Reading a Minibinder Interface on an SH3 Target

The surface our binder covers is made of loops, a few strands and a short stretch of helix. It offers aromatic rings and prolines, mixed with histidines, several glutamates and a lysine. It belongs to ligand-binding protein SH3, and our sequence may be just one domain of that protein.

Here is the target: MNYIVTTAHRSEFPHPITLRRGQALVVGERYEGPEGWDDWFLCEAEGQHPGFVPAPVIGRDAQGGAFATEDYCARELDVDPGQLLRGQRTLNGWAWCVPEAGDPGWVPLEKVRVVE

And here is the starting minibinder, 86 residues long: SAAEEAAKAELVELLKAIERLAEEGRLEEAIRKAEELLEKSERMKREADADPGATQKYKRRLKRMVLYTKGYIELLKRQLEARLAQ

The two are predicted to dock like this:
């Protein structure tokens, strides 16, 4: 899915949580998304700042311990109107995008438009 | 609105300054500043919740800042405790 940025976005958290599948998590307070089913949890991982992790990325083992179900990085892109992005995935109202230059990151879907 | 974007940007800059203090090892100062940021963010969220003109986007951004700052304070306190135990 190709996007064009319609509204500027700036990342708010300078040290995004970065997880590997299977990595242990401490799951904290729930943040409910606007539709009541876009759940995020403030999580901790060893040696990292806290970060918001979407509910689908959080699993529980047989002992009740939390772990990452997949690789996940909370990095957001700084983008400006008119930039072209290649969207790879959407989750909880965000798109994981590859910019023309730089590393991939999340952009709110409300700040982009689908293009041909 | 422009006022909402400016208010949010101020909180983000305060957070970045606190994280720089922590990176410099100034944990006690970083904790104190983070507690001030939390109080400011909580006050702004209460004001936004009471304001019929405040956007839902702004209210959600403020809630995210409150939650993040609470978690970050706990991390900083654990880091300070670990340093003092050495």
């Amino acid at each position: 899915m190709n996007y064009i940025v319609t509204t500027a976005h700036r990342s708010e958290f300078p040290h995004p949580i970065t997880l590997r599948r299977g990595q242990a998590l401490v799951v904290g307070e729930r943040y409910e998304g606007p539709e009541g089913w876009d759940d995020w949890f403030l999580c901790e991982a060893e040696g990292q700042h806290p970060g918001f992790v979407p509910a689908p990325v959080i699993g529980r083992d047989a002992q009740g311990g939390a772990f990452a179900t997949e690789d996940y990085c909370a990095r957001e892109l700084d983008v400006d109107p008119g930039q072209l992005l290649r969207g790879q995935r959407t989750l909880n109202g965000w798109a994981w995008c590859v910019p023309e230059a730089g590393d991939p990151g999340w952009v709110p879907l409300e700040k982009v438009r689908v293009v041909e | 609105s422009a006022a909402e974007e400016a208010a949010k940007a101020e909180l983000v800059e305060l957070l970045k300054a606190i994280e720089r203090l922590a990176e410099e090892g100034r944990l006690e100062e970083a904790i104190r500043k983070a507690e001030e940021l939390l109080e400011k963010s909580e006050r702004m969220k209460r004001e936004a919740d009471a304001d019929p003109g405040a956007t839902q986007k702004y209210k959600r951004r403020l809630k995210r800042m409150v939650l993040y700052t609470k978690g970050y304070i706990e991390l900083l306190k654990r880091q300070l405790e670990a340093r003092l135990a050495q």

The binder meets the target with helices 1 and 3. Every structure and binding effect we discuss is computed, and none is measured. Each round alters the incumbent, the best design so far, and is judged against it.

We begin with K8M on helix 1 and L67M on helix 3, and the pair scores above the start. Position 8 only grazes target E12 either way. M67 keeps the leucine's partners, target E29, Y31 and F52, and its flexible chain may fit the rings better, though neither change is tested alone. Both carry forward.

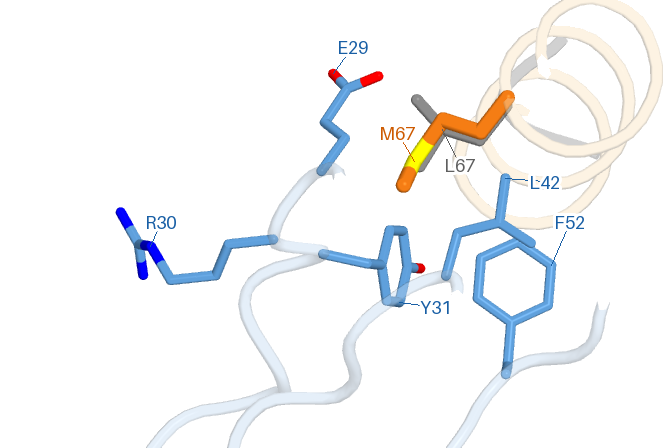
L67M beside target E29, Y31 and F52, with the old side chain gray, the new one orange and target residues blue. Dashes in these pictures mark polar contacts in a single prediction; the text counts only contacts that most of the models share.

Round two makes R64M and R78G on helix 3 and scores far below the incumbent. Methionine still lies against target Y31 and F52, but glycine gives up the salt bridge to target E44. Removing two positive charges beside an acidic surface probably hurts, and glycine may also loosen the helix.

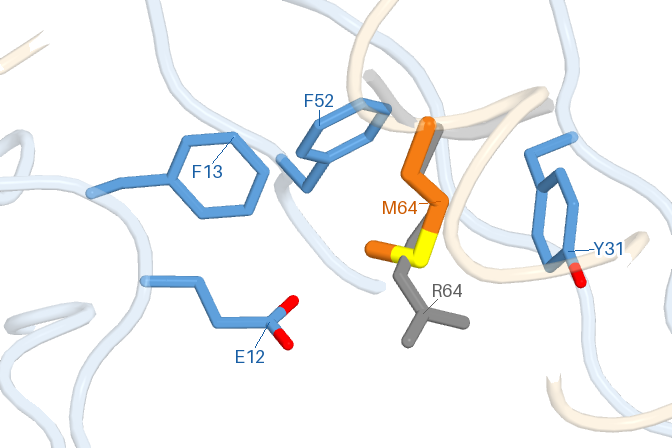
R64M with target E12, F13, Y31 and F52.

Next come E23W on helix 1 and R60Y on helix 3, which are predicted to weaken binding. Where the arginine only brushed target Y31, tyrosine settles against it and target P34. Tryptophan, however, loses the hydrogen bond to target H15 and finds no steady partner, a loss that may outweigh the new packing.

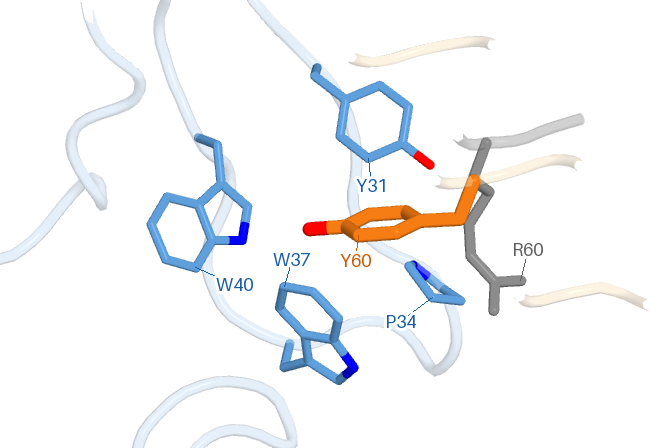
R60Y with target Y31, P34, W37 and W40.

Round four is E19R alone, on helix 1. It scores far below the incumbent. Both side chains touch target P14, H15 and H49, and the hydrogen bond simply moves from the first histidine to the second. The contacts hardly explain so large a drop, though a positive charge may sit badly between these histidines.

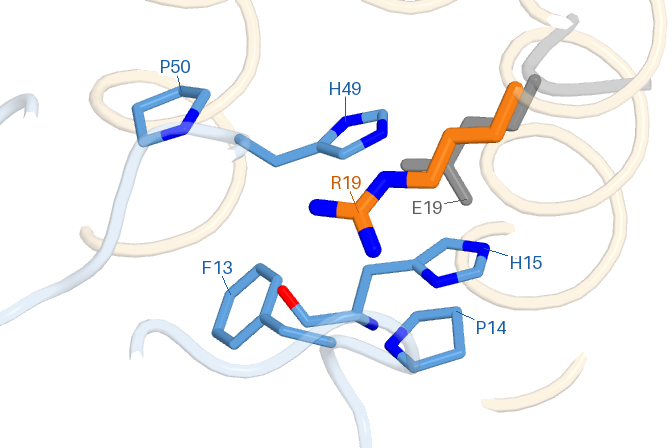
E19R with target P14, H15 and H49.

With L15P on helix 1 and L75V on helix 3, predicted binding weakens sharply. Both leucines make only light contact in the incumbent. Proline now rests against target P14, while valine just reaches target P50. The likelier trouble is inside the binder, since proline lacks the backbone hydrogen that a helix needs.

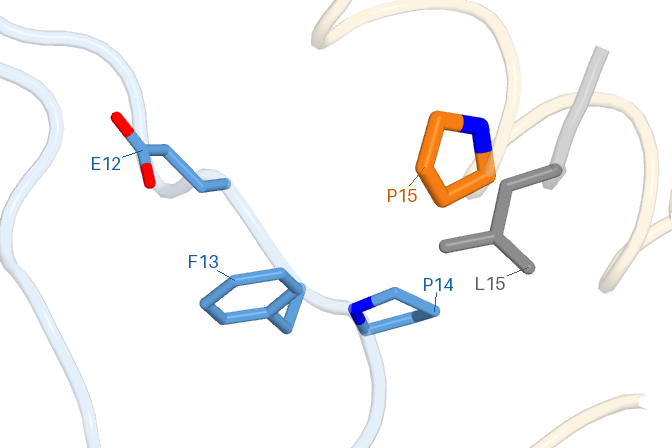
L15P with target E12, F13 and P14.

Round six combines K63H and M67N on helix 3 and falls far below the incumbent. Both old residues lean on target Y31, and the methionine also covers target E29 and F52. The variant cannot be placed reliably, so we have no new contacts to read. A short, polar asparagine is plausibly a poor cover for aromatic rings.

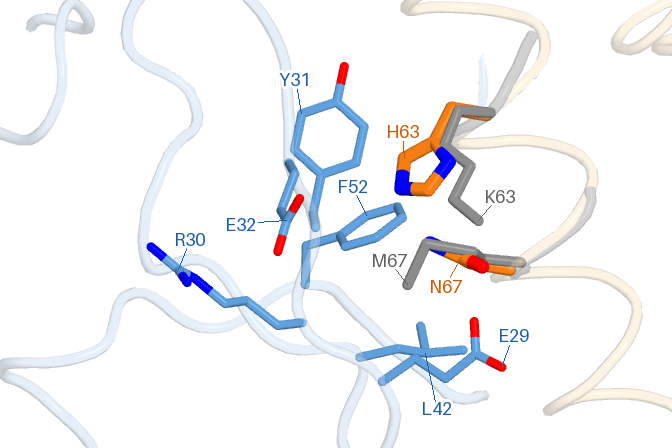
M67N and K63H with target E29, Y31, E32 and F52.

R61N, by itself on helix 3, is predicted to weaken binding. Arginine lies along target E12 and forms a salt bridge with it, whereas the shorter, neutral asparagine scarcely reaches it. Binder R60 picks up a bridge to target E110, apparently without making up the difference.

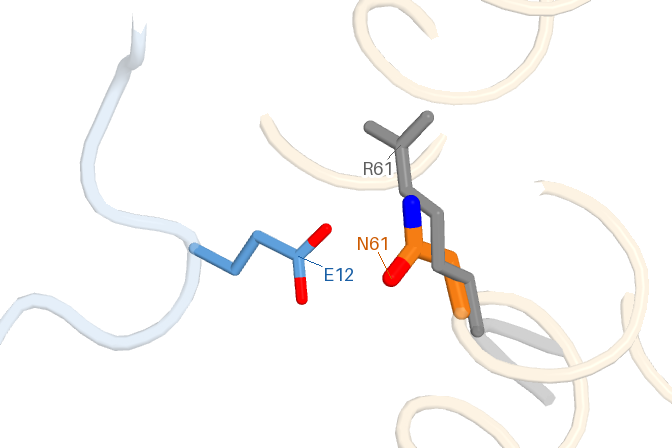
R61N with target E12.

In round eight, R64Y and Y72K on helix 3 score far below the incumbent. Y64 leaves target Y31, keeps F52, adds F13, L42 and G51, and hydrogen bonds to the backbone of target P50. Position 72 still touches target H49. Elsewhere, binder E23 and R78 lose their polar links to target H15 and E44, so a snug local fit may come at the wider interface's expense.

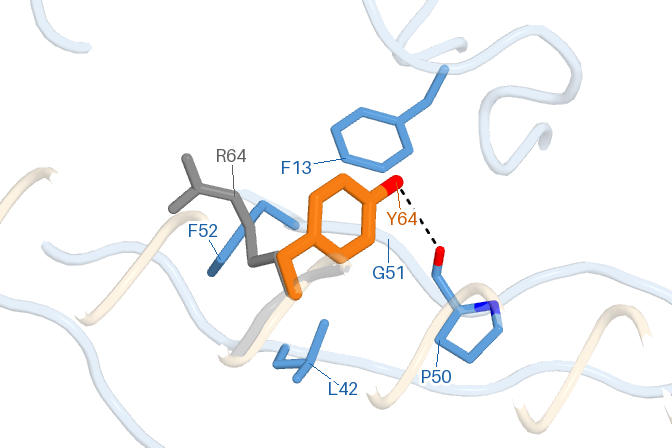
R64Y with target F13, L42, P50 and F52, the old binder laid onto the new pose.

Now take V12Y on helix 1 with Y68I on helix 3. Together they are predicted to weaken binding greatly. Y12 keeps contact with target E12, adds a hydrogen bond to it and reaches target F13. I68 holds target F13 but trades P50 for F52, and binder M65 slips off target F13. Crowding around that ring is one possible cause, and the loss of the proline contact is another.

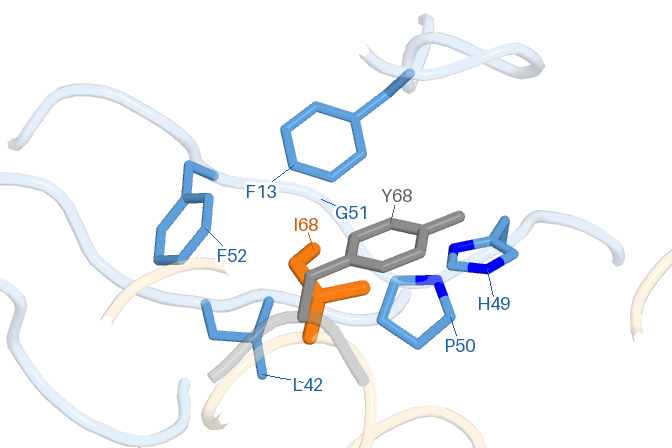
Y68I with target F13, P50 and F52.

Round ten brings M8Q and E19L on helix 1, and it scores above the incumbent. Glutamine hydrogen bonds to target E12, which methionine only skimmed. Leucine stays against target P14 and H15, giving up the glutamate's hydrogen bond and its contact with target H49. Binder R64 also gains a salt bridge to target E76. A nonpolar side chain may suit the proline and histidine rings, but we cannot divide the credit. Both changes stay.

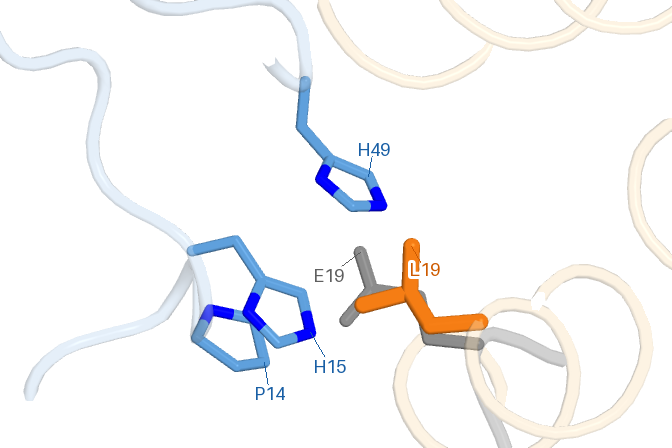
E19L with target P14, H15 and H49.

R64Y returns, this time alone, and scores far below the new incumbent. Here the arginine touches target F13, Y31, F52 and W94 while pairing with target E76. Tyrosine retains only target Y31. Arginine seems to do two jobs, lying among rings and answering a negative charge, and in this model tyrosine does neither well.

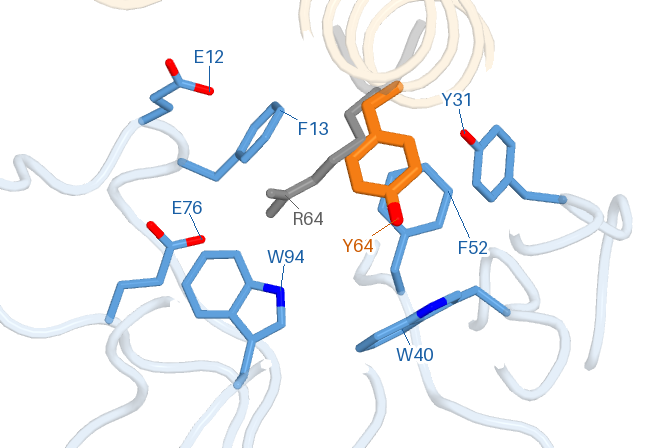
R64Y with target F13, Y31, F52, E76 and W94.

Round twelve, K63A, weakens predicted binding. Lysine's long chain rests on target Y31, and alanine's methyl group hardly gets there. This suggests that reach matters here: a lysine supplies a useful stretch of hydrocarbon as well as a charge.

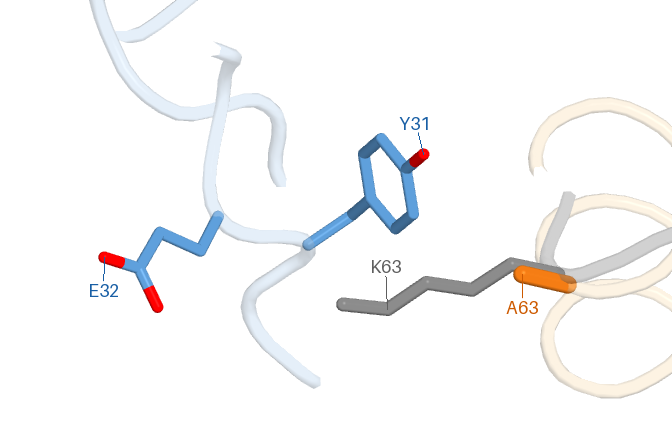
K63A with target Y31 and E32.

E23T with R60I scores below the incumbent. Threonine drops the hydrogen bond to target H15, while isoleucine keeps contact with target P34 but cannot continue the salt bridge to target E110. As in round three, these two positions change together, so either could be responsible.

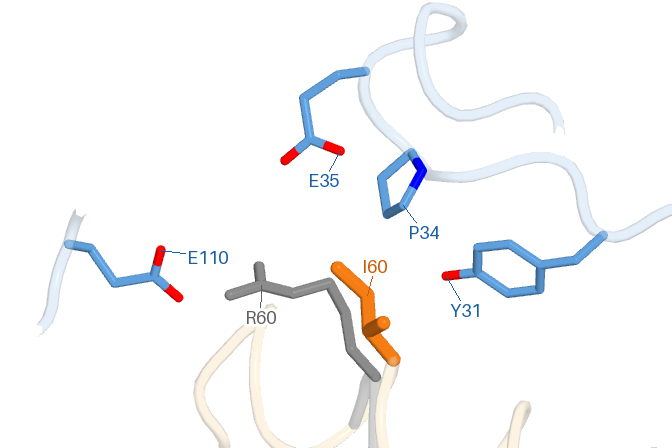
R60I with target Y31, P34 and E110.

Round fourteen makes the single change K57D on helix 3, and it is predicted to strengthen binding. The lysine sat against target K111, positive beside positive. Aspartate turns that encounter into a salt bridge. It has a like charge nearby too, target E110, but the attraction appears to win. D57 joins the incumbent.

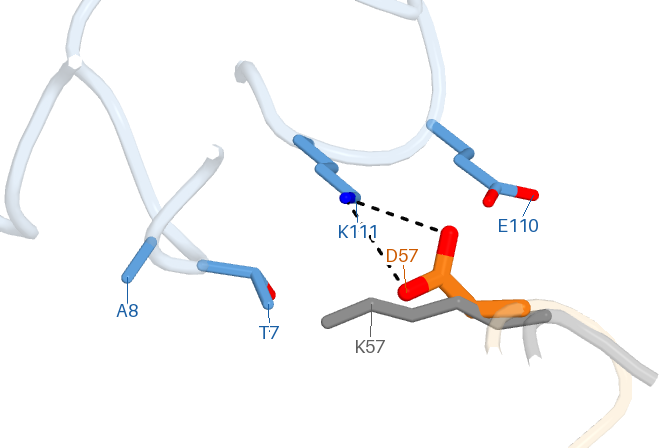
K57D with target E110 and K111.

K63Y and Y68M together score about level with the incumbent, which stays. Y63 keeps target Y31 and exchanges a hydrogen bond to the backbone of target E32 for contact with target G33 and P34. M68 holds target F13 and P50 and adds L42 and F52. Helix 1 meanwhile loses contacts with target P14 and H15, which may cancel the gains.

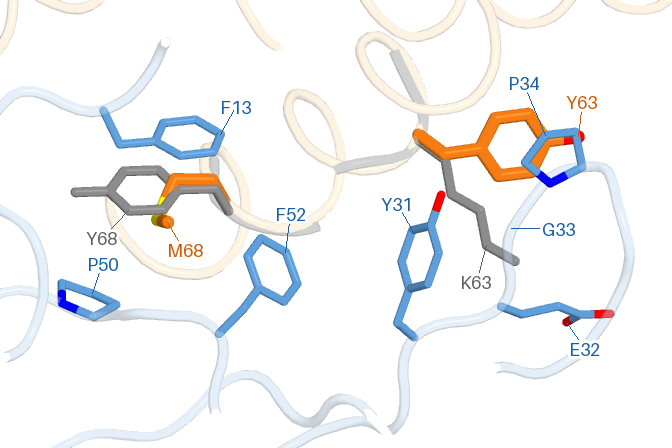
Y68M and K63Y with target F13, Y31, P34, P50 and F52.

In round sixteen, Q8I and E13A on helix 1 leave predicted binding essentially unchanged, and neither is kept. Isoleucine replaces the hydrogen bond to target E12 with simple packing, and binder position 13 has no lasting target contact in either form. The glutamine's hydrogen bond therefore looks dispensable.

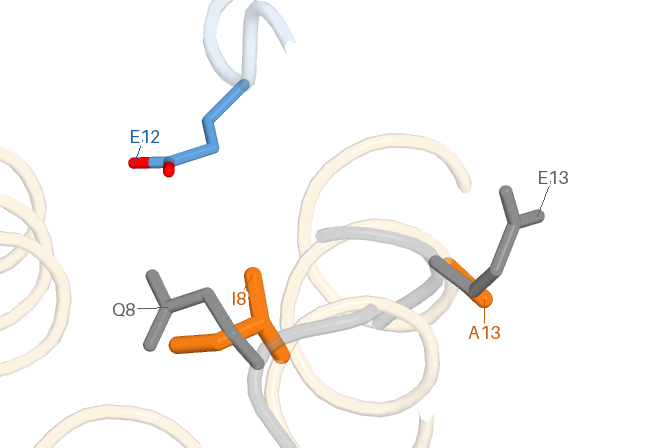
Q8I and E13A with target E12.

Then we have D57N and K63E, which score below the incumbent. Asparagine is nearly aspartate's shape but is neutral, and the salt bridge to target K111 disappears. E63 still meets target Y31 but cannot donate lysine's hydrogen bond to the backbone of target E32. Both losses could contribute.

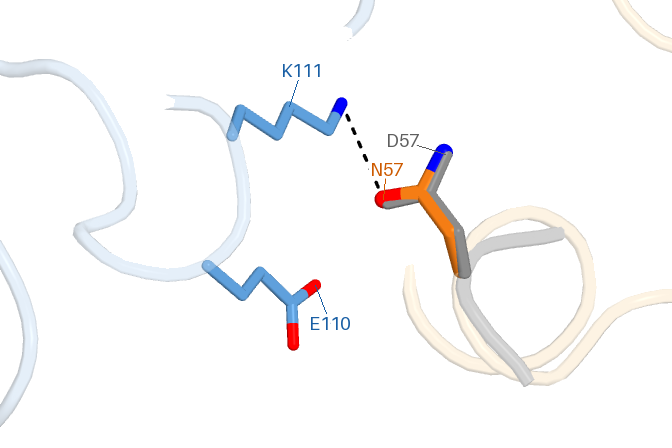
D57N with target E110 and K111.

Round eighteen pairs R61Q with Y68R, and the prediction is weaker binding. The salt bridge to target E12 passes from position 61 to R68, which keeps target F13 and swaps P50 for F52. Binder R64 loses target E76 and W94, and binder Q8 loses its hydrogen bond. Moving the charge along the helix seems to unsettle its neighbors.

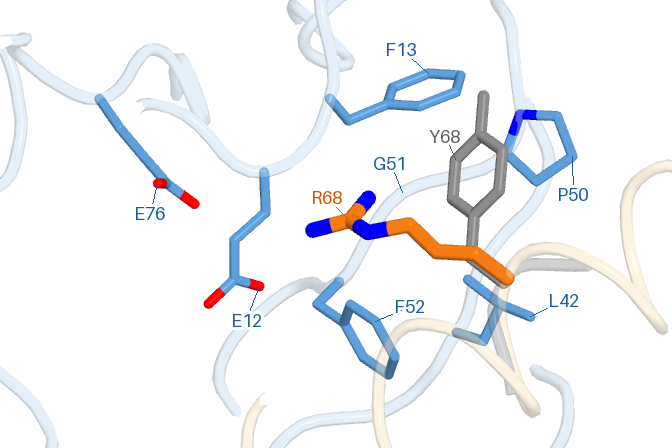
Y68R with target E12, F13, F52 and E76.

R64W with Y68Q scores about the same as the incumbent and does not replace it. Tryptophan gives up the salt bridges to target E12 and E76 and lies against target Y31, W40 and F52. Glutamine keeps target F13 and hydrogen bonds to the backbone of target P50. Binder R61 now pairs with target E76, which may help explain why losing R64 is tolerated here.

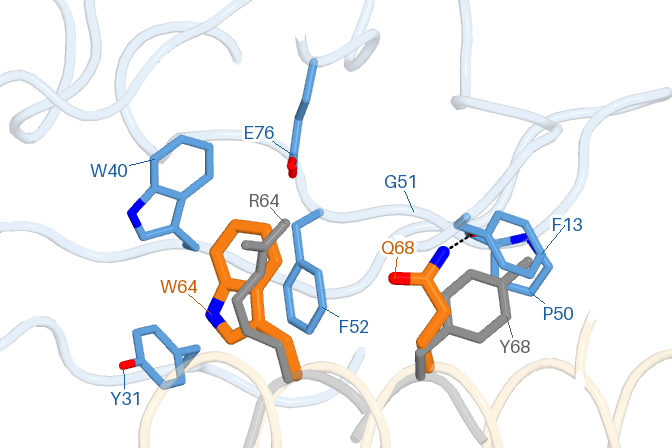
R64W and Y68Q with target F13, Y31, W40, P50 and F52.

The best design overall is the one from round fourteen. It differs from the start by K8Q, E19L, K57D and L67M, scores far above it, and has a confidently predicted interface.

Here is its sequence: SAAEEAAQAELVELLKAILRLAEEGRLEEAIRKAEELLEKSERMKREADADPGATQDYKRRLKRMVMYTKGYIELLKRQLEARLAQ

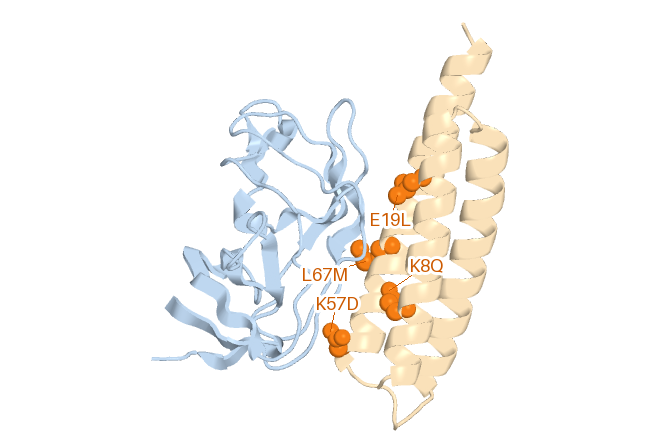
The whole final complex, with the target pale blue, the binder pale orange and the side chains that differ from the start as orange spheres.

So what does this target want? On helix 3, the predictions favor long side chains over the aromatic surface formed by target F13, Y31 and F52. That means arginine at 64, which also pairs with target E12 and E76, a flexible nonpolar residue such as methionine at 67, and enough length at 63 to reach target Y31. Tyrosine serves at 68, with methionine and glutamine tolerated in particular pairings. Around that center, they favor matched charges: positive at 61 for target E12 and negative at 57 for target K111. Arginines at 60 and 78 also look worth keeping, though neither is changed alone.

On helix 1, the predictions favor leucine at 19 against target P14 and H15, and probably glutamate at 23 to hydrogen bond with that histidine, while position 8 appears permissive. They disfavor arginine at 19, alanine at 63 and tyrosine at 64; the only replacement tolerated at 64 is tryptophan accompanied by Q68. Paired changes also warn against proline within helix 1 and a small polar residue at 67. Above all, they favor changes that improve one spot while leaving the rest of the interface in place.